Biochemist: The target is the POLO box domain of the Caenorhabditis elegans kinase PLK-2: TLRVWFRTKSAIVLHLSNGTVQINFFNDHIKMVLCPLMQAVTFIDENKRMFTYKFSHLAENGCPEKFLHRIQYAKCMIQRLVE

The starting antibody Fv is: VH: QLQLQESGPGLVKPSETLTLTCTVSGGSINNGRSLWVWIRQPPGKGLEWIGHIFPYDIPDYNPSLKSRVTVSVDTSKNQFSLKLNSVAATDTALYYCARGRGMSRGASLDIWGQGTLVTVSS VL: QSALTQPASVSGSPGQSITISCTGTSSDVERLDYVSWYQQHPGKAPELMIYKVSKRPSGVSDRFSGSKSGNTASLTISGLQAEDEADYYCSSGLLDRPIVFGGGTKLTVL

Computed backbone of the complex, before any changes:
């Protein structure tokens, strides 16, 4: 269930009761789902294709260029939820 | 303690571009709860919001200035900047940078620079 | 177009309470849920006194309080002191809208 949400210029940020954070970007319709239980992020592109990366994989191997900005954005938005 | 310092020219000729930089010290510009803001105050007049930016987000601008203004962040220098194109005498003002502390839908400006006077004159 | 309207000036004597109003439009009362108040002494940068209608930052005297009703927010200063003489600005920081400042109110302590 939804605990908290807020809107920015770029996206709607949703924080669910199970700890999941979903970010729905307005302009390109990409969605990000960060799941702390799975320790992974899933990107869902405008064609509904899904790309899932473990946090450990991103830490060791880096992030694909097309998702890097969105990872940096998500880190900042998560700080607004917990701090 | 987080501190903000404006820098840039004090005198700019009409039709030129005004560029100001705000240097952030005592904290990271990439703090996700922080909003980085430009405000100005013409002599003897009130405060006017120019624009702002959250880290990694697109900027938001005062509609009356939108066609002439750019706000950007340089994370490597811990700075954010204002560019105002095609300046005129009415752009003469004291320019402030400020930090906004955001949570969800709103923000307030809890830390301000000391301001820098910019005069537009021939 | 929405604006925040403040009186141009208010005055009071030491020890009195005074209130400064900040009126928005009746069609957009959400703006007033994120009202902040700033104090500006001559030659100085503004200082945040009240945020989110009624909250005080650390270090701000409890003589300063904020409230709202309908489309009007208010800043109240109790026990007025000479150093309270300054310009006061309300602002809405609701980020779904352009950030806006009121026109400012000059407070004179008689």
């Amino acid at each position: 269930t939804l605990r908290v949400w807020f809107r920015t210029k770029s996206a709607i940020v949703l924080h669910l009761s199970n700890g999941t954070v979903q970010i729905n970007f307005f302009n390109d319709h990409i969605k990000m789902v960060l799941c702390p239980l799975m320790q992974a992020v899933t990107f869902i592109d405008e064609n509904k294709r899904m790309f899932t990366y473990k946090f450990s994989h991103l830490a060791e191997n880096g992030c694909p260029e097309k998702f890097l900005h969105r990872i940096q954005y998500a880190k900042c938005m998560i700080q607004r939820l917990v701090e | 303690q987080l501190q903000l310092q404006e820098s840039g020219p004090g005198l700019v000729k009409p039709s030129e571009t005004l560029t100001l930089t705000c240097t952030v010290s005592g904290g990271s510009i990439n703090n996700g709860r922080s909003l980085w803001v430009w405000i100005r105050q013409p002599p003897g007049k009130g405060l006017e919001w120019i624009g702002h930016i959250f880290p990694y987000d697109i900027p938001d601008y005062n509609p009356s200035l939108k066609s002439r203004v750019t706000v950007s962040v340089d994370t490597s220098k811990n700075q954010f900047s204002l560019k105002l194109n095609s300046v005129a005498a009415t752009d003469t003002a004291l320019y402030y940078c400020a930090r906004g502390r955001g949570m969800s839908r709103g923000a307030s400006l809890d830390i301000w620079g000391q301001g820098t006077l910019v005069t537009v004159s021939s | 177009q929405s604006a925040l309207t403040q009186p141009a000036s208010v005055s009071g004597s030491p020890g009195q309470s005074i209130t400064i109003s900040c009126t928005g439009t009746s069609s957009d009362v959400e703006r007033l849920d994120y009202v902040s108040w700033y104090q500006q002494h001559p030659g100085k940068a503004p200082e945040l006194m009240i945020y989110k209608v009624s909250k005080r930052p650390s270090g701000v005297s409890d003589r300063f309080s904020g409230s709202k009703s309908g489309n009007t927010a208010s800043l109240t200063i109790s026990g007025l002191q000479a150093e309270d003489e300054a310009d006061y600005y309300c602002s809405s920081g609701l980020l779904d809208r352009p950030i806006v400042f009121g026109g400012g109110t000059k407070l004179t302590v008689l």

Structural biologist: All structures and binding effects here are computed estimates that experiments would have to confirm.

Biochemist: With heavy (HC) and light (LC) chains each numbered sequentially, the first round is HC Ser104Asp. The serine rests against target Phe6, and its backbone hydrogen-bonds to Arg80. Any predicted binding penalty?

Structural biologist: None, and no bonus either. The aspartate trades those contacts for a backbone hydrogen bond with target Arg7, apparently an even exchange. The starting design remains our template, the best so far.

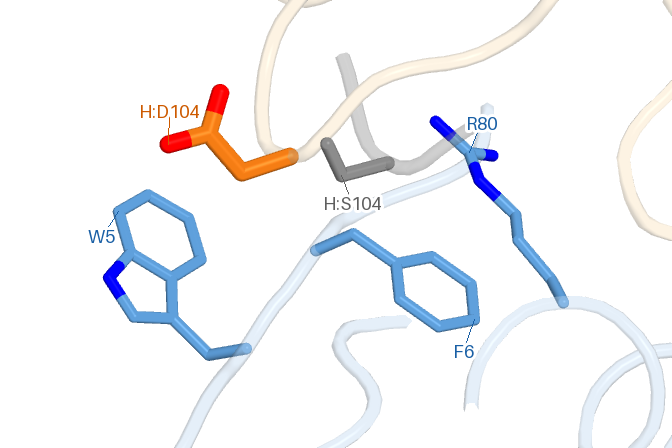
HC Ser104Asp, with the old side chain gray, the new one orange, and target Trp5, Phe6 and Arg80 blue. Dashes in these pictures mark polar contacts in a single prediction; the text counts only contacts that most of the models share.

Biochemist: HC Arg33 lies against target Gln79 and Glu83, hydrogen-bonding to the latter's backbone. Is HC Arg33Ile expected to bind worse?

Structural biologist: No, about equally, so the template stays. Isoleucine still touches Glu83, which suggests the arginine's charge and hydrogen bond are dispensable here.

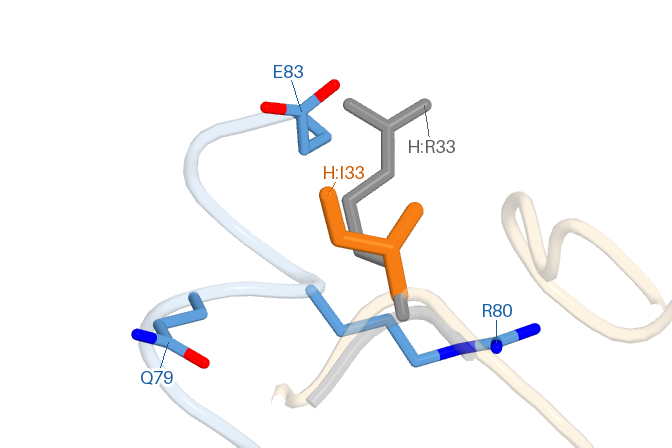
HC Arg33Ile beside target Gln79, Arg80 and Glu83.

Biochemist: The HC Gly32 backbone hydrogen-bonds to target Gln79, and LC Asp96 forms a salt bridge with target Arg7. Does HC Gly32Trp plus LC Asp96Tyr tighten or loosen the modelled complex?

Structural biologist: It loosens it, and no reliable pose emerges. Added bulk or the loss of negative charge could be responsible, but I can't separate the substitutions. Neither is kept.

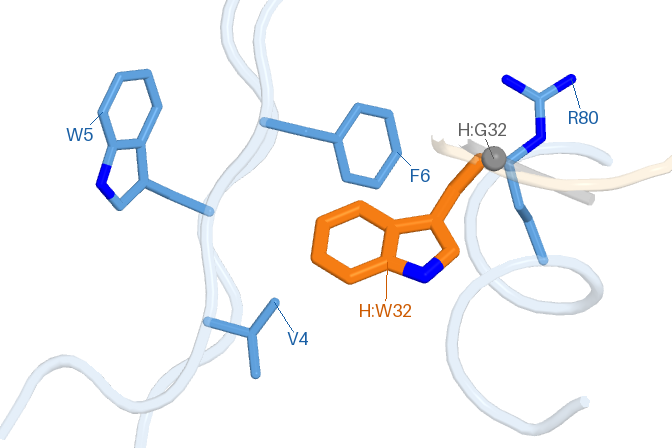
HC Gly32Trp, with the old binder laid onto the new pose, near target Val4, Trp5, Phe6 and Arg80.

Biochemist: Next, HC Tyr56Met comes with HC Ser104Arg. The tyrosine covers target His69, Gln72, Tyr73 and Cys76, while the serine contacts Phe6 and Arg80. Does this variant retain less predicted affinity than the template?

Structural biologist: No, about the same, and it isn't adopted. Methionine reaches only Gln72 and Tyr73. Arginine keeps the backbone bond to Arg80, touches target Val4 and forms a salt bridge with Glu83. A gain may offset a loss, or both may matter little.

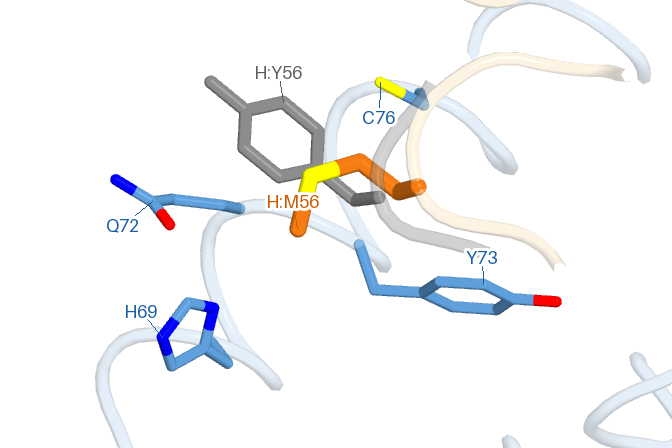
HC Tyr56Met beside target His69, Gln72, Tyr73 and Cys76.

Biochemist: HC Asp57 hydrogen-bonds to the side chain and backbone of target Ser10 and leans on Tyr73. Does HC Asp57Gln improve predicted binding?

Structural biologist: No, it declines, so aspartate stays. The pose is too uncertain to interpret, but a longer, neutral side chain may fit Ser10's loop less well than a short carboxylate.

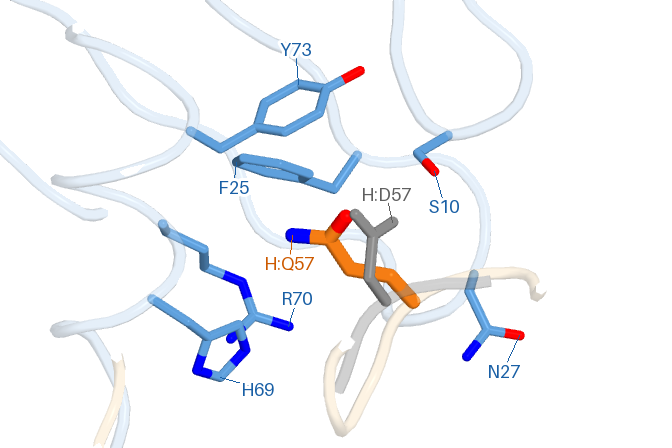
HC Asp57Gln, with the old binder laid onto the new pose, near target Ser10, Phe25, Asn27 and Tyr73.

Biochemist: LC Asp96Glu lengthens the side chain that pairs with target Arg7. Any computed penalty?

Structural biologist: None, but no benefit, so the template is unchanged. Glutamate finds no lasting contact, while HC Ser104 gains hydrogen bonds to target Arg80 and Glu83. Perhaps those compensate, or the salt bridge contributes little.

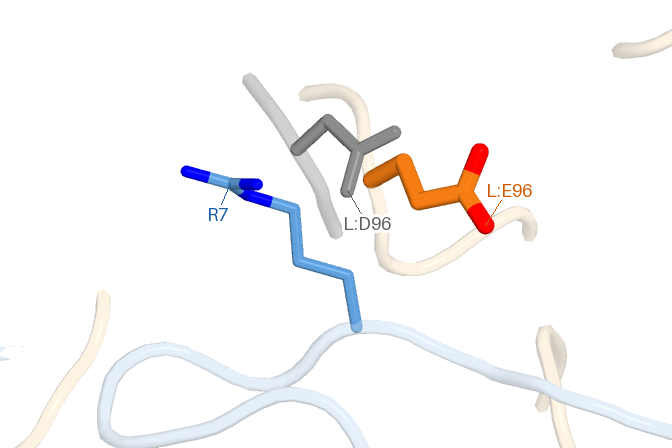
LC Asp96Glu with target Arg7.

Biochemist: HC Tyr56Gly removes the ring lying along the target helix from His69 to Cys76. Is that variant predicted to bind worse?

Structural biologist: No, about equally, although it has no dependable pose, so contacts can't explain the result. The ring may matter less than its broad footprint suggests. The template keeps tyrosine.

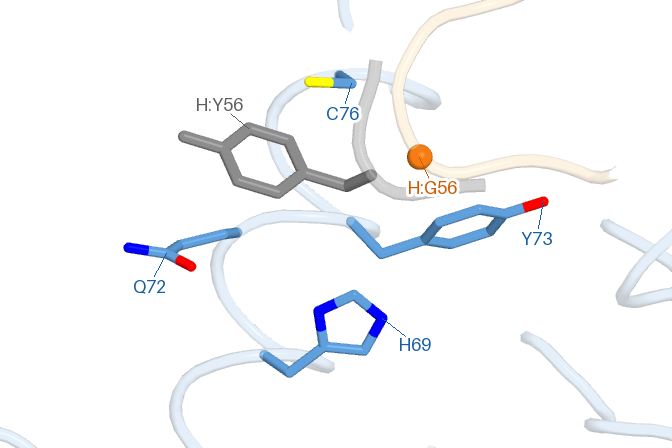
HC Tyr56Gly beside target His69, Gln72, Tyr73 and Cys76.

Biochemist: Now take HC Ser104Gly with HC Gly106Ser. Ser104 contacts target Phe6 and Arg80, while Gly106 has no steady partner. In the model, does the pair tighten or loosen the complex?

Structural biologist: It tightens it and becomes the template. Both new residues hydrogen-bond to target Arg80 through their backbones, as does HC Gly32, and HC Arg33 gains bonds to the backbone of target Gln79 and Val82. The HC CDR3 loop may settle better around Arg80, though neither substitution can be credited alone.

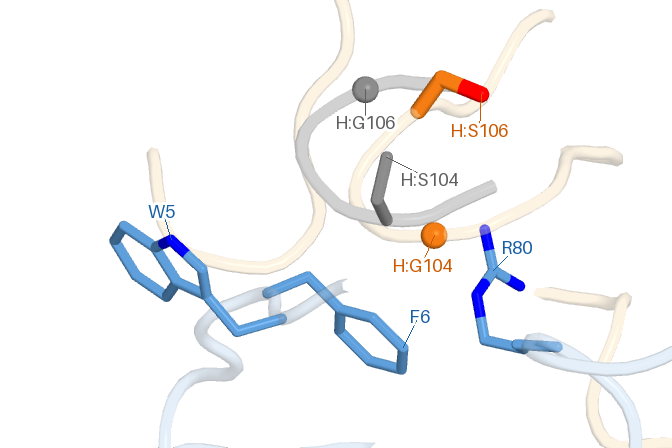
HC Ser104Gly and HC Gly106Ser with target Trp5, Phe6 and Arg80.

Biochemist: HC Gly104 now holds target Arg80 through backbone hydrogen bonds. Does HC Gly104Arg retain less predicted affinity than this template?

Structural biologist: Yes, less, so it is dropped. Arginine touches target Phe6 and bonds to Arg80 and the Leu81 backbone, but the bonds just gained by HC Gly32 and Arg33 disappear. Accommodating a long, charged side chain may shift the neighbouring loop.

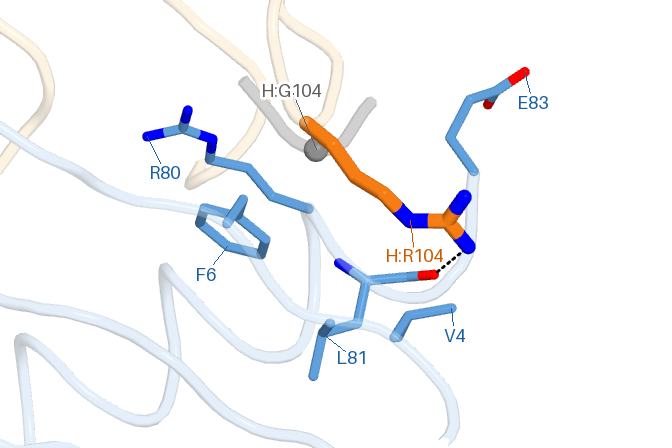
HC Gly104Arg among target Val4, Phe6, Arg80, Leu81 and Glu83.

Biochemist: HC Arg33Ser removes the side chain bonded to the backbone of target Gln79 and Val82. Is modelled binding improved over the template?

Structural biologist: No, it is on a par, and arginine stays. Serine hydrogen-bonds to target Glu83 and, through its backbone, to Arg80, plausibly replacing what is lost.

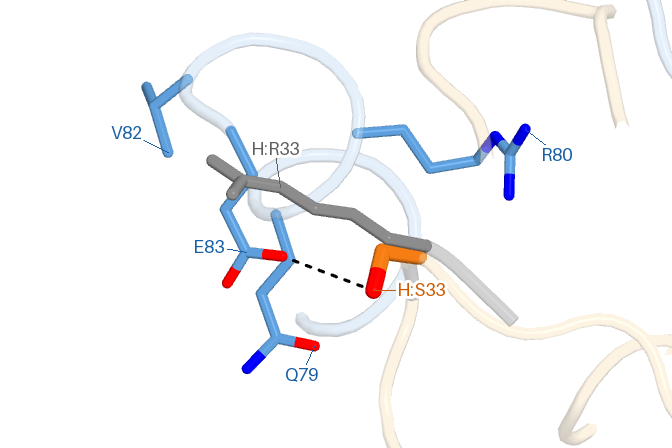
HC Arg33Ser beside target Gln79, Arg80, Val82 and Glu83.

Biochemist: HC Phe54 sits against target Cys76, Met77 and Arg80 on the helix. Any predicted penalty from HC Phe54Leu?

Structural biologist: None; it's a large bonus, and this becomes the template. Leucine nestles against target Thr8 and Met77. A smaller, branched hydrophobic side chain probably fits between strand and helix better than a rigid ring.

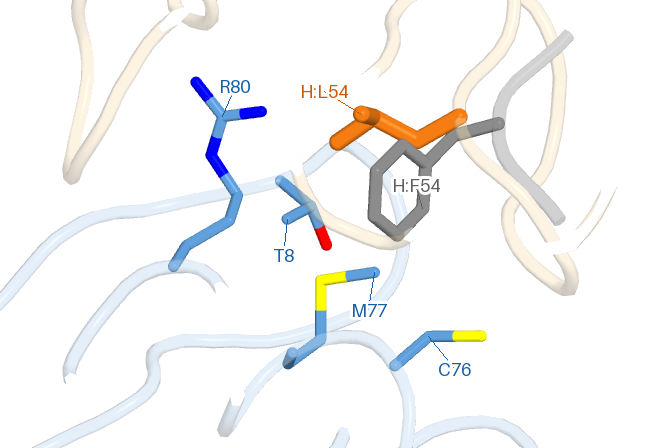
HC Phe54Leu among target Thr8, Cys76, Met77 and Arg80.

Biochemist: HC Met103 stretches along target Arg80, Leu81, Val82 and Glu83. Is HC Met103Arg expected to bind worse?

Structural biologist: No, about equally, so methionine remains. Arginine touches Glu83 and hydrogen-bonds to the Val82 backbone, while LC Asp96 gains a salt bridge with target Arg7. These polar contacts may balance the reduced packing.

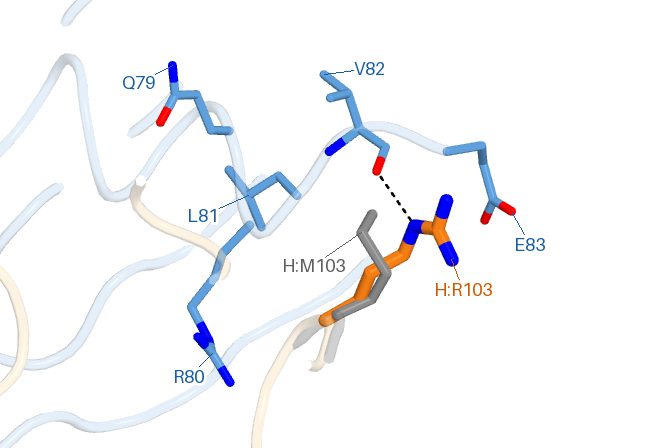
HC Met103Arg alongside target Gln79 through Glu83.

Biochemist: HC Gly104Leu adds a side chain where only backbone meets target Arg80. Does it tighten or loosen the computed complex?

Structural biologist: It tightens it slightly and joins the template. Leucine preserves the backbone bonds to Arg80 and reaches target Val4, Phe6 and Leu81. That hydrophobic patch likely suits it better than it suits the polar or charged residues tried here.

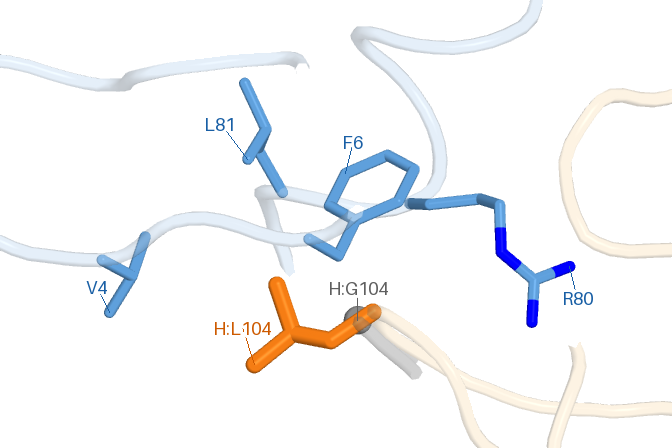
HC Gly104Leu with target Val4, Phe6, Arg80 and Leu81.

Biochemist: HC Pro55 rests on target Cys76. Does the HC Pro55Ser variant retain less predicted affinity?

Structural biologist: Yes, it retains less, so proline stays. Serine only grazes target Cys76 and Met77, and HC Leu104 loses touch with target Val4. Proline probably supplies both a nonpolar surface and a useful restraint on its loop.

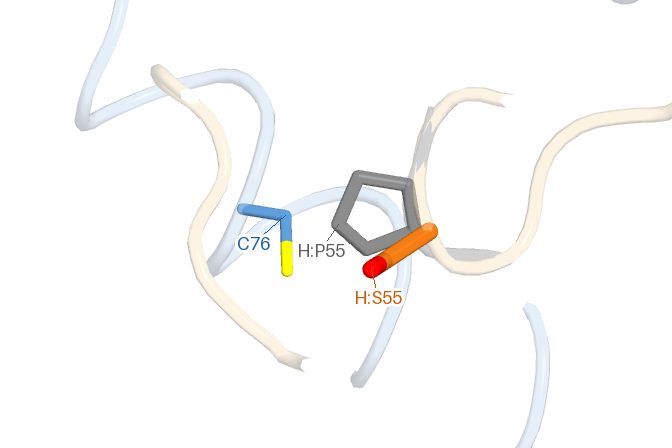
HC Pro55Ser beside target Cys76.

Biochemist: In this template, HC Asp57 hydrogen-bonds to target Thr8 and Ser10 and to the backbone of Lys9 and Ser10, also touching Tyr73. Does HC Asp57Ser improve modelled binding?

Structural biologist: No, it declines sharply, and the substitution is dropped. Serine merely brushes Tyr73, the hydrogen bonds vanish, and HC Leu54 loses its contacts with target Thr8 and Met77. Since glutamine also fares worse, this site seems to need aspartate's combination of reach and charge.

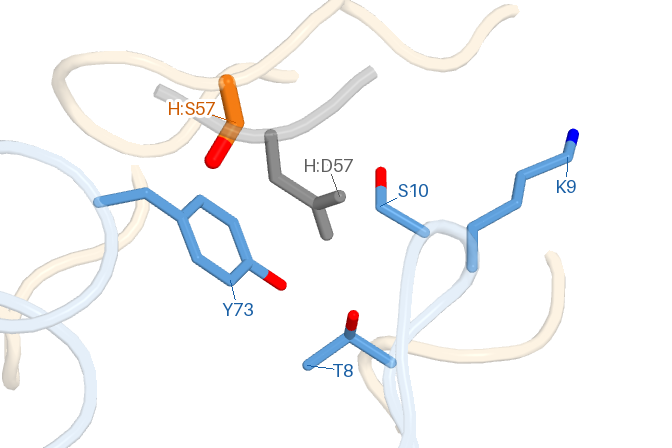
HC Asp57Ser with target Thr8, Lys9, Ser10 and Tyr73.

Biochemist: Consider HC Arg33Ile together with HC Pro55Ser. The arginine now hydrogen-bonds to target Gln79, Arg80, Val82 and Glu83, and the proline meets Cys76. Any predicted penalty?

Structural biologist: Yes, a large one, with no trustworthy pose, so the template stands. Pro55Ser already costs something alone, whereas Arg33Ile is neutral in the starting design. Arginine may matter more in this template, or once proline is gone, but that is an inference.

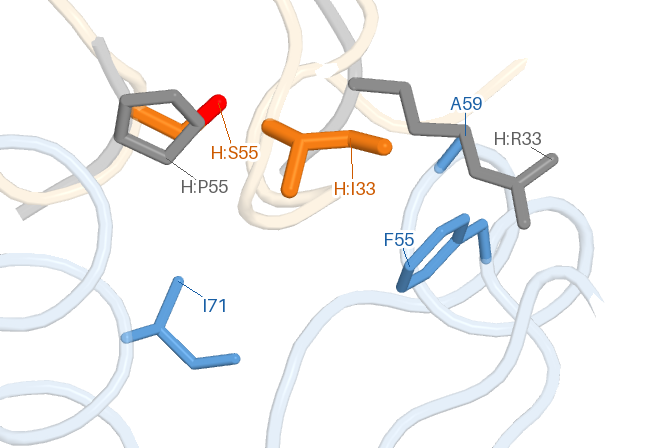
HC Arg33Ile and HC Pro55Ser, with the old binder laid onto the new pose, near target Phe55, Ala59 and Ile71.

Biochemist: Which design ranks best overall?

Structural biologist: The one carrying HC Phe54Leu, HC Ser104Leu by way of glycine, and HC Gly106Ser. It is predicted to bind far better than the start, with a confidently modelled interface.

Its sequence is: VH: QLQLQESGPGLVKPSETLTLTCTVSGGSINNGRSLWVWIRQPPGKGLEWIGHILPYDIPDYNPSLKSRVTVSVDTSKNQFSLKLNSVAATDTALYYCARGRGMLRSASLDIWGQGTLVTVSS VL: QSALTQPASVSGSPGQSITISCTGTSSDVERLDYVSWYQQHPGKAPELMIYKVSKRPSGVSDRFSGSKSGNTASLTISGLQAEDEADYYCSSGLLDRPIVFGGGTKLTVL

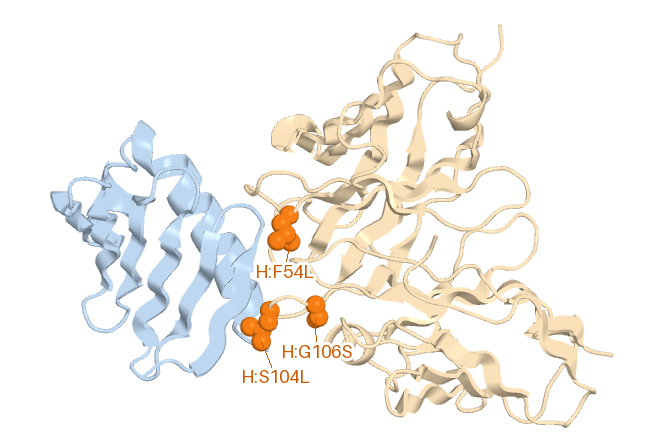
The whole final complex, with the target pale blue, the binder pale orange and side chains that differ from the start as orange spheres.

Biochemist: So what does this target want from a binder?

Structural biologist: The predictions favor an anchor in HC CDR2: aspartate at 57 to hydrogen-bond with target Thr8 through Ser10, leucine at 54 between target Thr8 and Met77, and proline at 55 against target Cys76. They also favor backbone hydrogen bonds around target Arg80, supplied by HC Gly32, Arg33, Leu104 and Ser106. The Leu104 side chain adds a slight benefit, probably by covering target Val4, Phe6 and Leu81.

HC positions 33, 56 and 103 and LC position 96 tolerate the single substitutions tried, although glycine at HC 56 leaves the pose uncertain, and tolerance in one template may not carry into another. The predictions disfavor glutamine or serine at HC 57, serine at HC 55, especially alongside isoleucine at HC 33, arginine in place of glycine at HC 104, and the bulky pairing of HC Trp32 with LC Tyr96.